# Shaping a nanobody around a tryptophan on a DUF3263 protein

A tryptophan sits near the end of the last helix of a DUF3263 domain-containing protein from Rhodococcus, with a run of arginines just before it and the chain's closing lysine just beyond. This patch is the target for a ranked series of variants of a 118-residue nanobody. All structures and binding outcomes here are computed predictions rather than measurements.

Target sequence: MLTATPMEMIAFERRWYRLGGGPADAIRTEFGLPPAIFFRRLEDFLETDRPDTITPSEASEMLRVCRRRLWLDK

Starting binder: EVQLVESGGGLVQPGGSLTLSCAASGSTISSYALAWYRQAPGKKRELVAGINSERRLLYMDSVKGRFTISRDNAKNSVYLQMNSLRAEDTAVYYCAAWEDGGIEPSYWGQGTLVTVSS

Here is the predicted structure of the unmutated complex.
């Protein structure tokens, strides 16, 4: 299991979502996850347990990126 | 090198339909992920619908149930059937393709204008 928390994943992706999402190499290095697992977990968290610190607009943009990355499977 | 050329845009009333086509040349697109993007005045370009090389589909929420993306590898083409059009669908529509290994589209068409006006 990864040691990363959902908040750590959000903090990482906050730096990247406007650029198309975190690069696969960075995700593997920082979280030990394949991109597909990272984005599926982030998507699930944003859909079910979105923290108060993320606005609906930012969450919507992050979700769009998660869905695109999962569709590309990159 | 791939060139993408869109066609089928035009003026249509709300509730109407249009079919957009994107013809590719220079190389076959059977191994590429393909998508339609759109850009309305003053807005960022956004992904509308995608179909990857395994035919897995992606739609933005506001077009689900109204738009259908498809690909015809034999004709080296991708299509967007747009039904139940709304004023907010007004935009320039772009065809995009991904080469292997890329997160961002490698190729873009020049765009075709869709205007939905009452």
């Amino acid at each position: 299991m990864l040691t990363a928390t959902p908040m750590e994943m959000i903090a990482f992706e906050r730096r990247w979502y406007r650029l198309g999402g975190g690069p696969a190499d960075a995700i593997r290095t920082e979280f030990g996850l394949p991109p597909a697992i990272f984005f599926r977990r982030l998507e699930d968290f944003l859909e079910t347990d979105r923290p108060d610190t993320i606005t609906p607009s930012e969450a919507s943009e992050m979700l769009r990126v998660c869905r695109r990355r999962l569709w590309l499977d990159k | 090198e791939v060139q993408l050329v869109e066609s089928g845009g035009g003026l249509v009333q709300p509730g109407g339909s249009l079919t957009l086509s994107c013809a590719a040349s220079g190389s076959t697109i059977s191994s590429y992920a393909l998508a339609w993007y759109r850009q309305a005045p003053g807005k960022k370009r956004e992904l509308v619908a995608g179909i990857n090389s395994e035919r897995r589909l992606l739609y933005m929420d506001s077009v689900k149930g109204r738009f259908t993306i498809s690909r015809d590898n034999a004709k080296n083409s991708v299509y967007l059937q747009m039904n139940s059009l709304r004023a907010e669908d007004t935009a320039v529509y772009y065809c995009a393709a991904w080469e292997d290994g890329g997160i961002e589209p490698s190729y873009w068409g020049q765009g075709t204008l869709v205007t939905v006006s009452s």

Numbering runs sequentially along each chain, with no antibody scheme. The tryptophan is the target's W71, and all three of the binder's recognition loops reach it: A33 from CDR1, N52, R56 and L58 from CDR2, and W98 from CDR3. Each mutant is made from the current lead, meaning the best design so far, and compared with it.

## N52V

The binder's N52 rests against the target's W71 and hydrogen-bonds to its backbone. This CDR2 change, N52V, is predicted to weaken binding severely and is dropped. No reliable pose emerges. Valine's side chain cannot form a hydrogen bond, which is a likely cause.

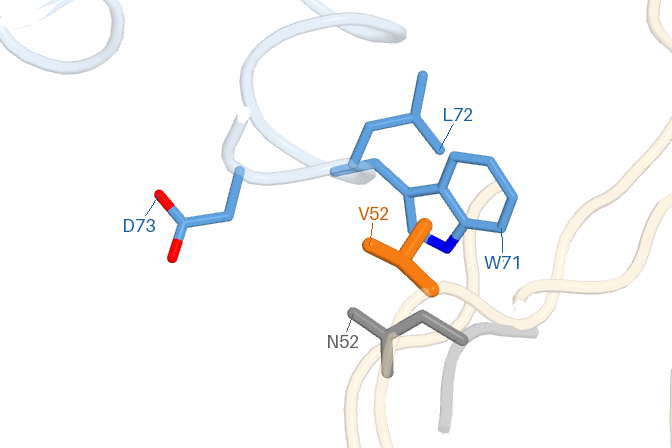
N52V laid onto the earlier design's pose, with the old side chain gray, the new one orange and target residues W71, L72 and D73 blue. Each close-up shows one of several predicted models, with close polar atoms joined by dashes; the text follows the consensus of the predictions, so the two can differ.

## I103Y

In CDR3, I103 leans on the target's R69 while its backbone hydrogen-bonds to R68. The I103Y variant is expected to bind more weakly than the current lead, which stands. Tyrosine still meets R69, but the backbone bond is gone, perhaps because the larger ring shifts the loop.

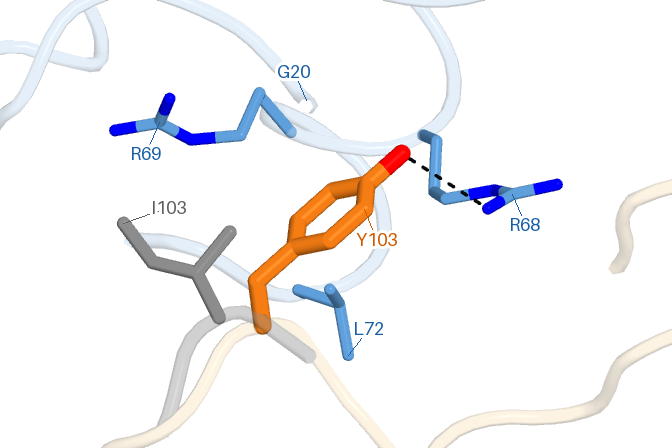
I103Y with target residues G20, R68, R69 and L72.

## E104I

Next along CDR3, E104 forms a salt bridge with the target's R68. With E104I, the binder is predicted to hold the target more tightly, and this mutant becomes the current lead.

Isoleucine only grazes the target's L19 and G20, and both the salt bridge and I103's backbone bond to R68 disappear. These contacts do not explain the gain, though an exposed salt bridge often contributes little because water competes for both charges.

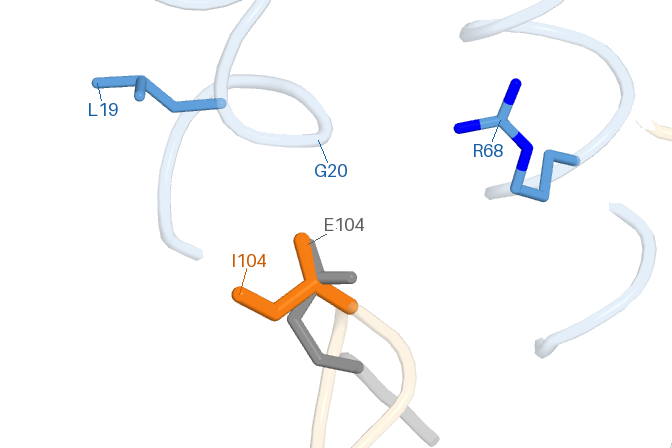
E104I with target residues L19, G20 and R68.

## L58Y and G102S

In CDR2, L58 lies against the target's R68 and W71, while G102 in CDR3 brushes L72 and K74. The variant with L58Y and G102S loses a great deal of predicted affinity and is set aside. Its placement on the target is uncertain. Tyrosine may be too bulky or serine may restrict the loop, and this pair cannot separate the two.

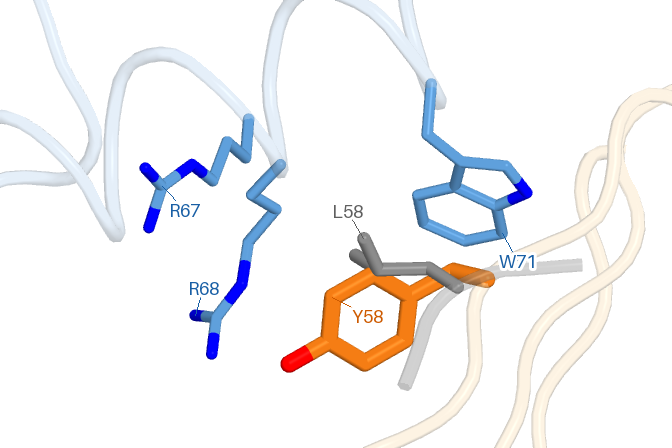
L58Y with target residues R67, R68 and W71.

## W98Y

The binder's W98 presses on the target's W71 and L72. Bearing W98Y, the binder is predicted to stick about as well as the current lead, so the lead stays. Tyrosine keeps both contacts and also reaches R68, suggesting that a smaller aromatic ring covers this surface adequately.

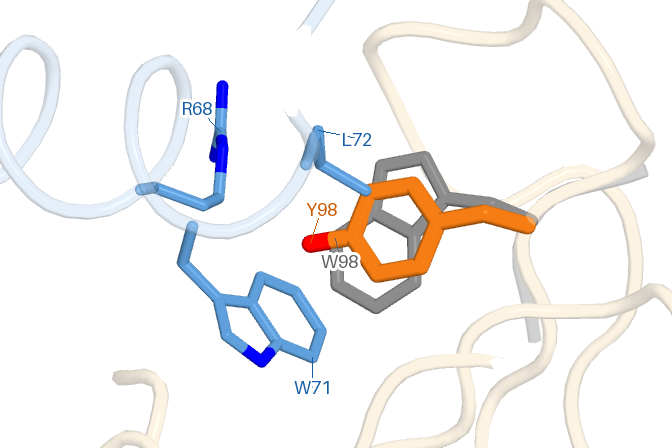
W98Y with target residues R68, W71 and L72.

## G50F and G101Y

G50 in CDR2 makes glancing contact with the target's W71, as G101 in CDR3 does with K74. After G50F and G101Y, the binder shows a large computed loss in affinity, and neither change is kept. There is no dependable pose to inspect. Replacing glycine with a large ring can crowd neighbors or strain a turn, and either position could be responsible.

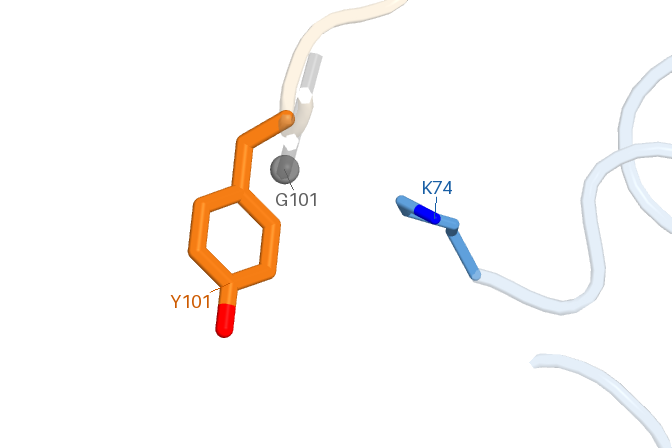
G101Y laid onto the earlier design's pose, with target residue K74.

## L58Y and W98Y

The binder's L58 and W98 both touch the target's W71, with L58 also on R68 and W98 on L72. Together, L58Y and W98Y are predicted to weaken binding sharply, and the current lead holds. The mutant has no convincing bound arrangement. Since W98Y alone is tolerated, suspicion falls on L58Y.

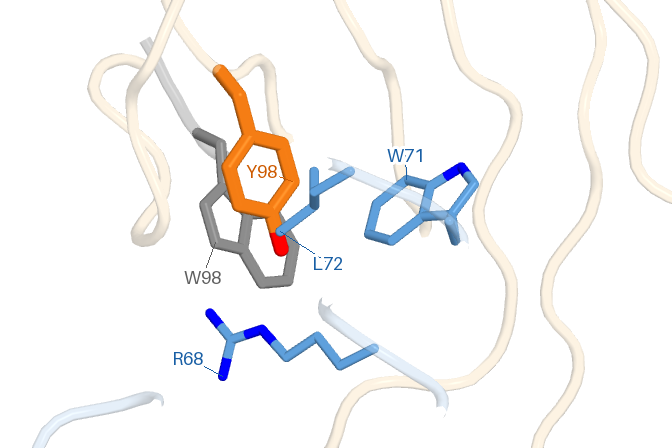
W98Y from the double mutant, with target residues R68, W71 and L72.

## I51P and L57F

I51 and L57, both in CDR2, only skim the target's W71. The variant with I51P and L57F is expected to bind far more weakly than the current lead and is discarded. It cannot be placed with confidence. Proline removes a backbone hydrogen-bond donor and could distort the strand entering CDR2, although the phenylalanine may also contribute.

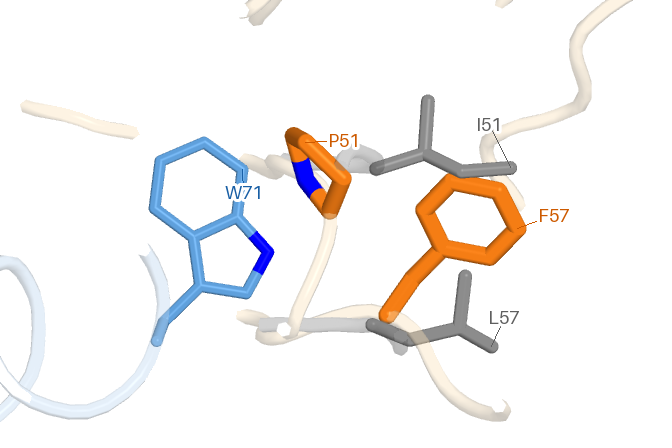
I51P and L57F laid onto the earlier design's pose, with target residue W71.

## A33P and I104E

A33 in CDR1 sits against the target's W71, and I104 in CDR3 lightly touches L19 and G20. With A33P and I104E, the binder is predicted to hold the target less tightly, so the lead is unchanged.

Proline contacts W71 and L72, and the binder's I103 now meets G20, but the restored glutamate finds no lasting partner. Undoing the favorable E104I change could account for the loss, leaving proline's own effect unknown.

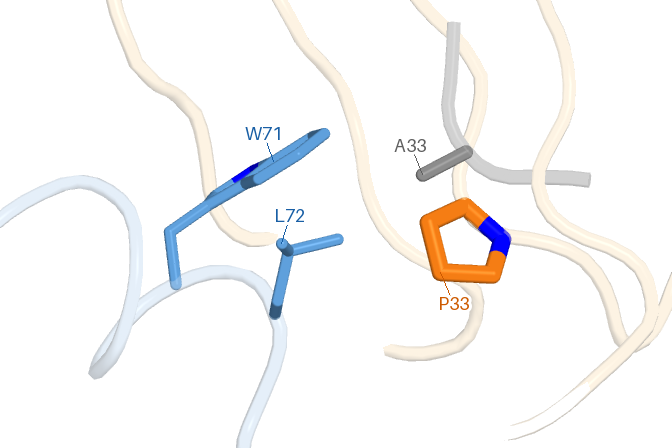
A33P with target residues W71 and L72.

## I104T

The binder's I104 lies at the edge of the target loop carrying L19 and G20. Bearing I104T, the binder is expected to stick about as well as the current lead, which keeps its isoleucine. Threonine makes the same faint contacts. Avoiding glutamate may matter more here than being strongly hydrophobic.

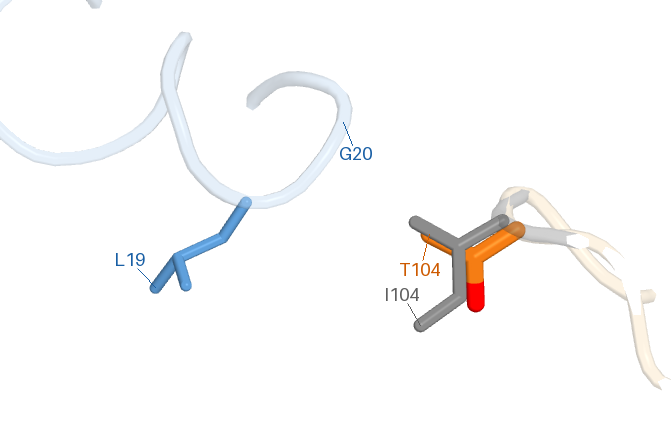
I104T with target residues L19 and G20.

## L34M and I103L

L34 in CDR1 just reaches the target's W71, and I103 in CDR3 rests on R69. After L34M and I103L, the binder shows a predicted loss in affinity, and both changes are dropped. The new residues touch the same partners as the old, so the contacts offer no explanation. A preference for isoleucine's shape would fit I103Y too, but L34M cannot be excluded.

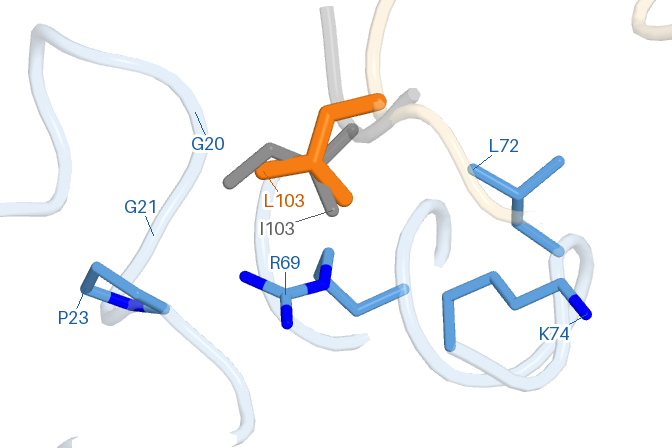
I103L with target residues G20, G21, P23, R69, L72 and K74.

## N52V and L58I

The binder's N52 hydrogen-bonds to the backbone of the target's W71, and L58 lies across R68 and W71. These CDR2 changes, N52V and L58I, are predicted to weaken binding greatly and are not kept. No trustworthy pose results. N52V is about as damaging alone, so this says little about isoleucine at 58.

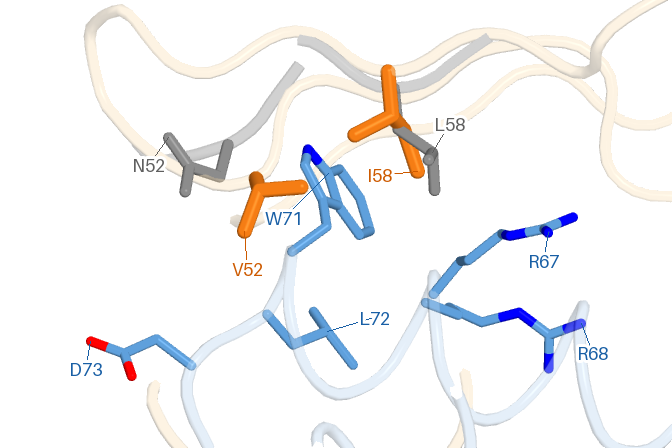
L58I and N52V laid onto the earlier design's pose, with target residues R67, R68, W71, L72 and D73.

## I51M and N52I

The binder's I51 grazes the target's W71, while its neighbor N52 both contacts that residue and bonds to its backbone. The variant with I51M and N52I is expected to bind far more weakly than the current lead, which remains. Its pose is unresolved. Isoleucine, like valine, lacks asparagine's hydrogen-bonding amide, a plausible cause even though I51M is not tested alone.

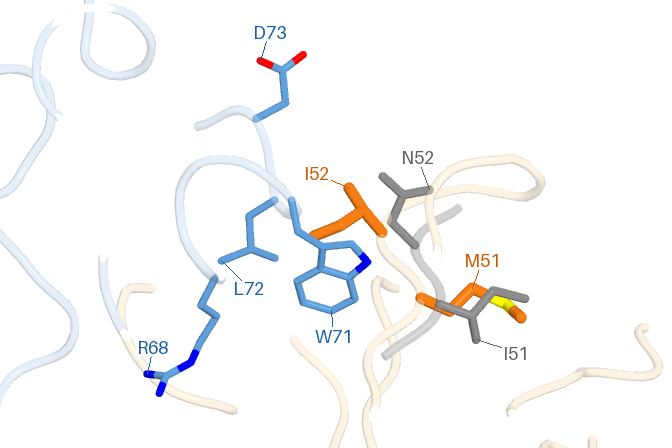
N52I and I51M laid onto the earlier design's pose, with target residues R68, W71, L72 and D73.

## E54R and W98Y

E54 in CDR2 has no consistent contact with the target, while W98 in CDR3 covers W71 and L72. The variant with E54R and W98Y is expected to bind more strongly than the current lead and takes its place.

Y98 retains both contacts, R54 settles against the target's K74, and I103 regains its backbone bond to R68. Arginine next to lysine brings like charges together, but the added packing may outweigh the repulsion. Because W98Y alone is neutral, the gain probably comes from E54R or from the combination.

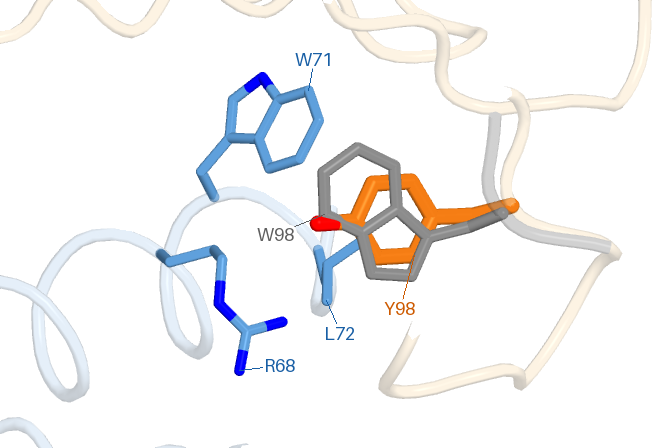
W98Y, made alongside E54R, with target residues R68, W71 and L72.

## I51L

At the start of CDR2, I51 has only marginal contact with the target's W71. With I51L, the binder is predicted to grip the target more firmly, making this mutant the current lead.

Leucine touches W71 just as lightly, and the new interactions appear elsewhere. The binder's framework residues K44 and D61 form salt bridges with the target's E61 and R67, respectively, and Y98 hydrogen-bonds to the target's R68. A small repacking beneath CDR2 may adjust how the whole nanobody sits.

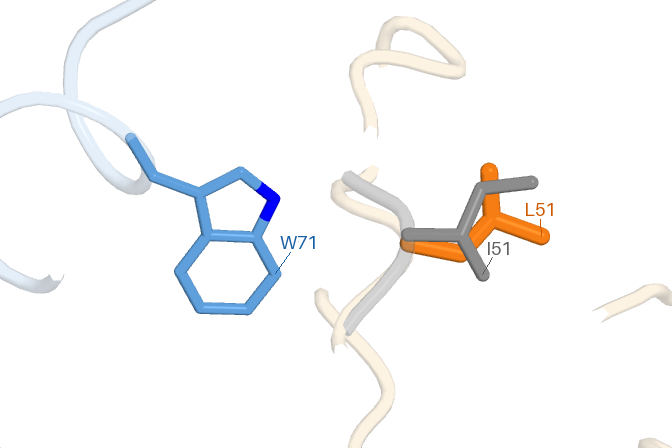
I51L with target residue W71.

## D100P

D100 in CDR3 has no stable partner on the target. The D100P variant roughly keeps its predicted affinity and does not displace the current lead. Proline makes no steady contact either, and the salt bridge from the binder's D61 to the target's R67 is lost, suggesting that this bridge contributes little by itself.

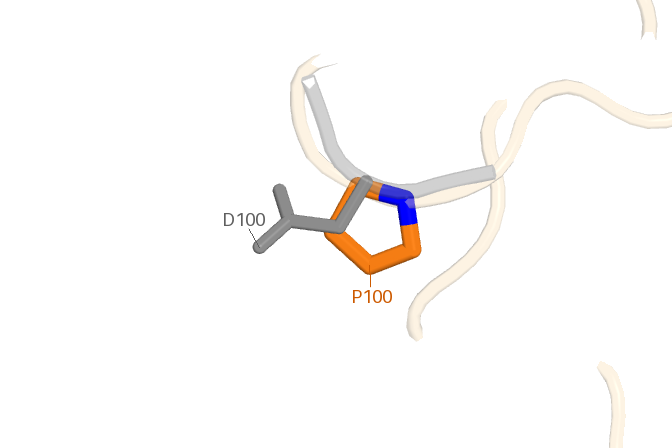
D100P, with no target residue close enough to be drawn.

## L58Y

In the current lead, L58 nestles against the target's R67, R68 and W71. Bearing L58Y, the binder is predicted to stick far worse, and leucine stays.

Tyrosine keeps only W71, and the binder's N52 and R54 lose their hydrogen bonds to the backbone of the target's K74. The binder's L47 now meets W71, I103 meets G20, and K44 no longer sits near the target's like-charged R18. Such scattered shifts suggest that the ring is too large for its niche and displaces the binder, which would also fit both earlier pairs containing L58Y.

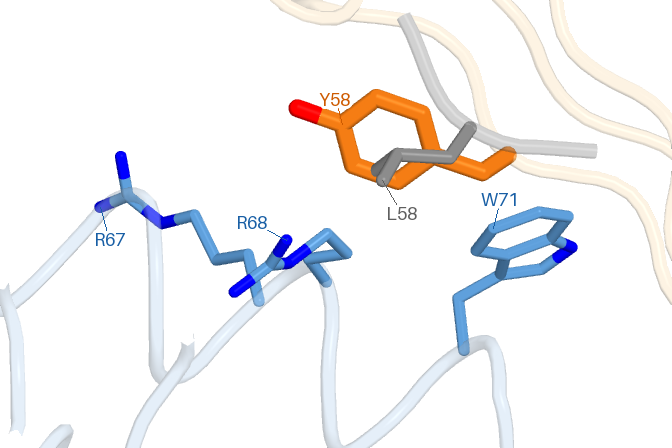
L58Y as a single change, with target residues R67, R68 and W71.

## The final design

The best design carries I51L, E54R, W98Y and E104I. It ranks far above the start in predicted binding, with moderate confidence in the modelled interface.

Final binder: EVQLVESGGGLVQPGGSLTLSCAASGSTISSYALAWYRQAPGKKRELVAGLNSRRRLLYMDSVKGRFTISRDNAKNSVYLQMNSLRAEDTAVYYCAAYEDGGIIPSYWGQGTLVTVSS

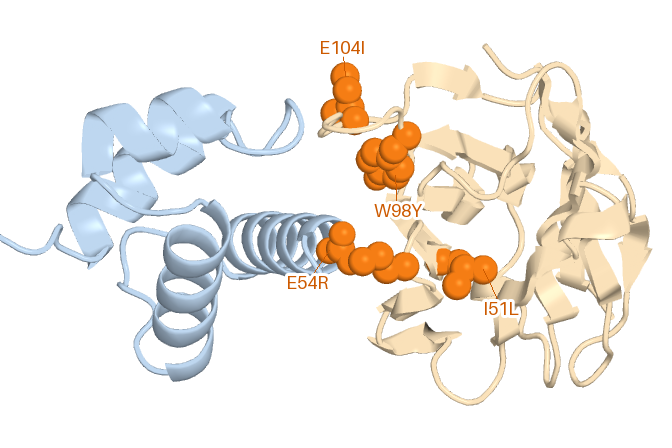
The whole final complex, with the target pale blue, the binder pale orange and side chains that differ from the start as orange spheres.

## What this target wants

The predictions favor a binder that surrounds the target's W71 and hydrogen-bonds to the backbone at the end of its helix. In the final design, a small A33, a compact hydrophobic L58 and an aromatic Y98 supply the packing, with tryptophan also acceptable at 98 in an earlier lead. The polar N52 bonds to the target's backbone at W71 and K74, the long R54 does so at D73 and K74, and R56 uses its own backbone to bond to W71.

Along the target's arginines, the binder's L47 and L58 lie against R68, and I103 rests on R69. Leucine is favored over isoleucine at 51 despite little direct contact, and position 104 does better with an uncharged isoleucine or threonine than with glutamate.

The predictions argue most clearly against a hydrophobic replacement for N52 and against tyrosine at 58, and less strongly against tyrosine at 103. Large rings in place of G50 and G101, and proline at 51 with phenylalanine at 57, are also best avoided, though those changes are judged only in pairs.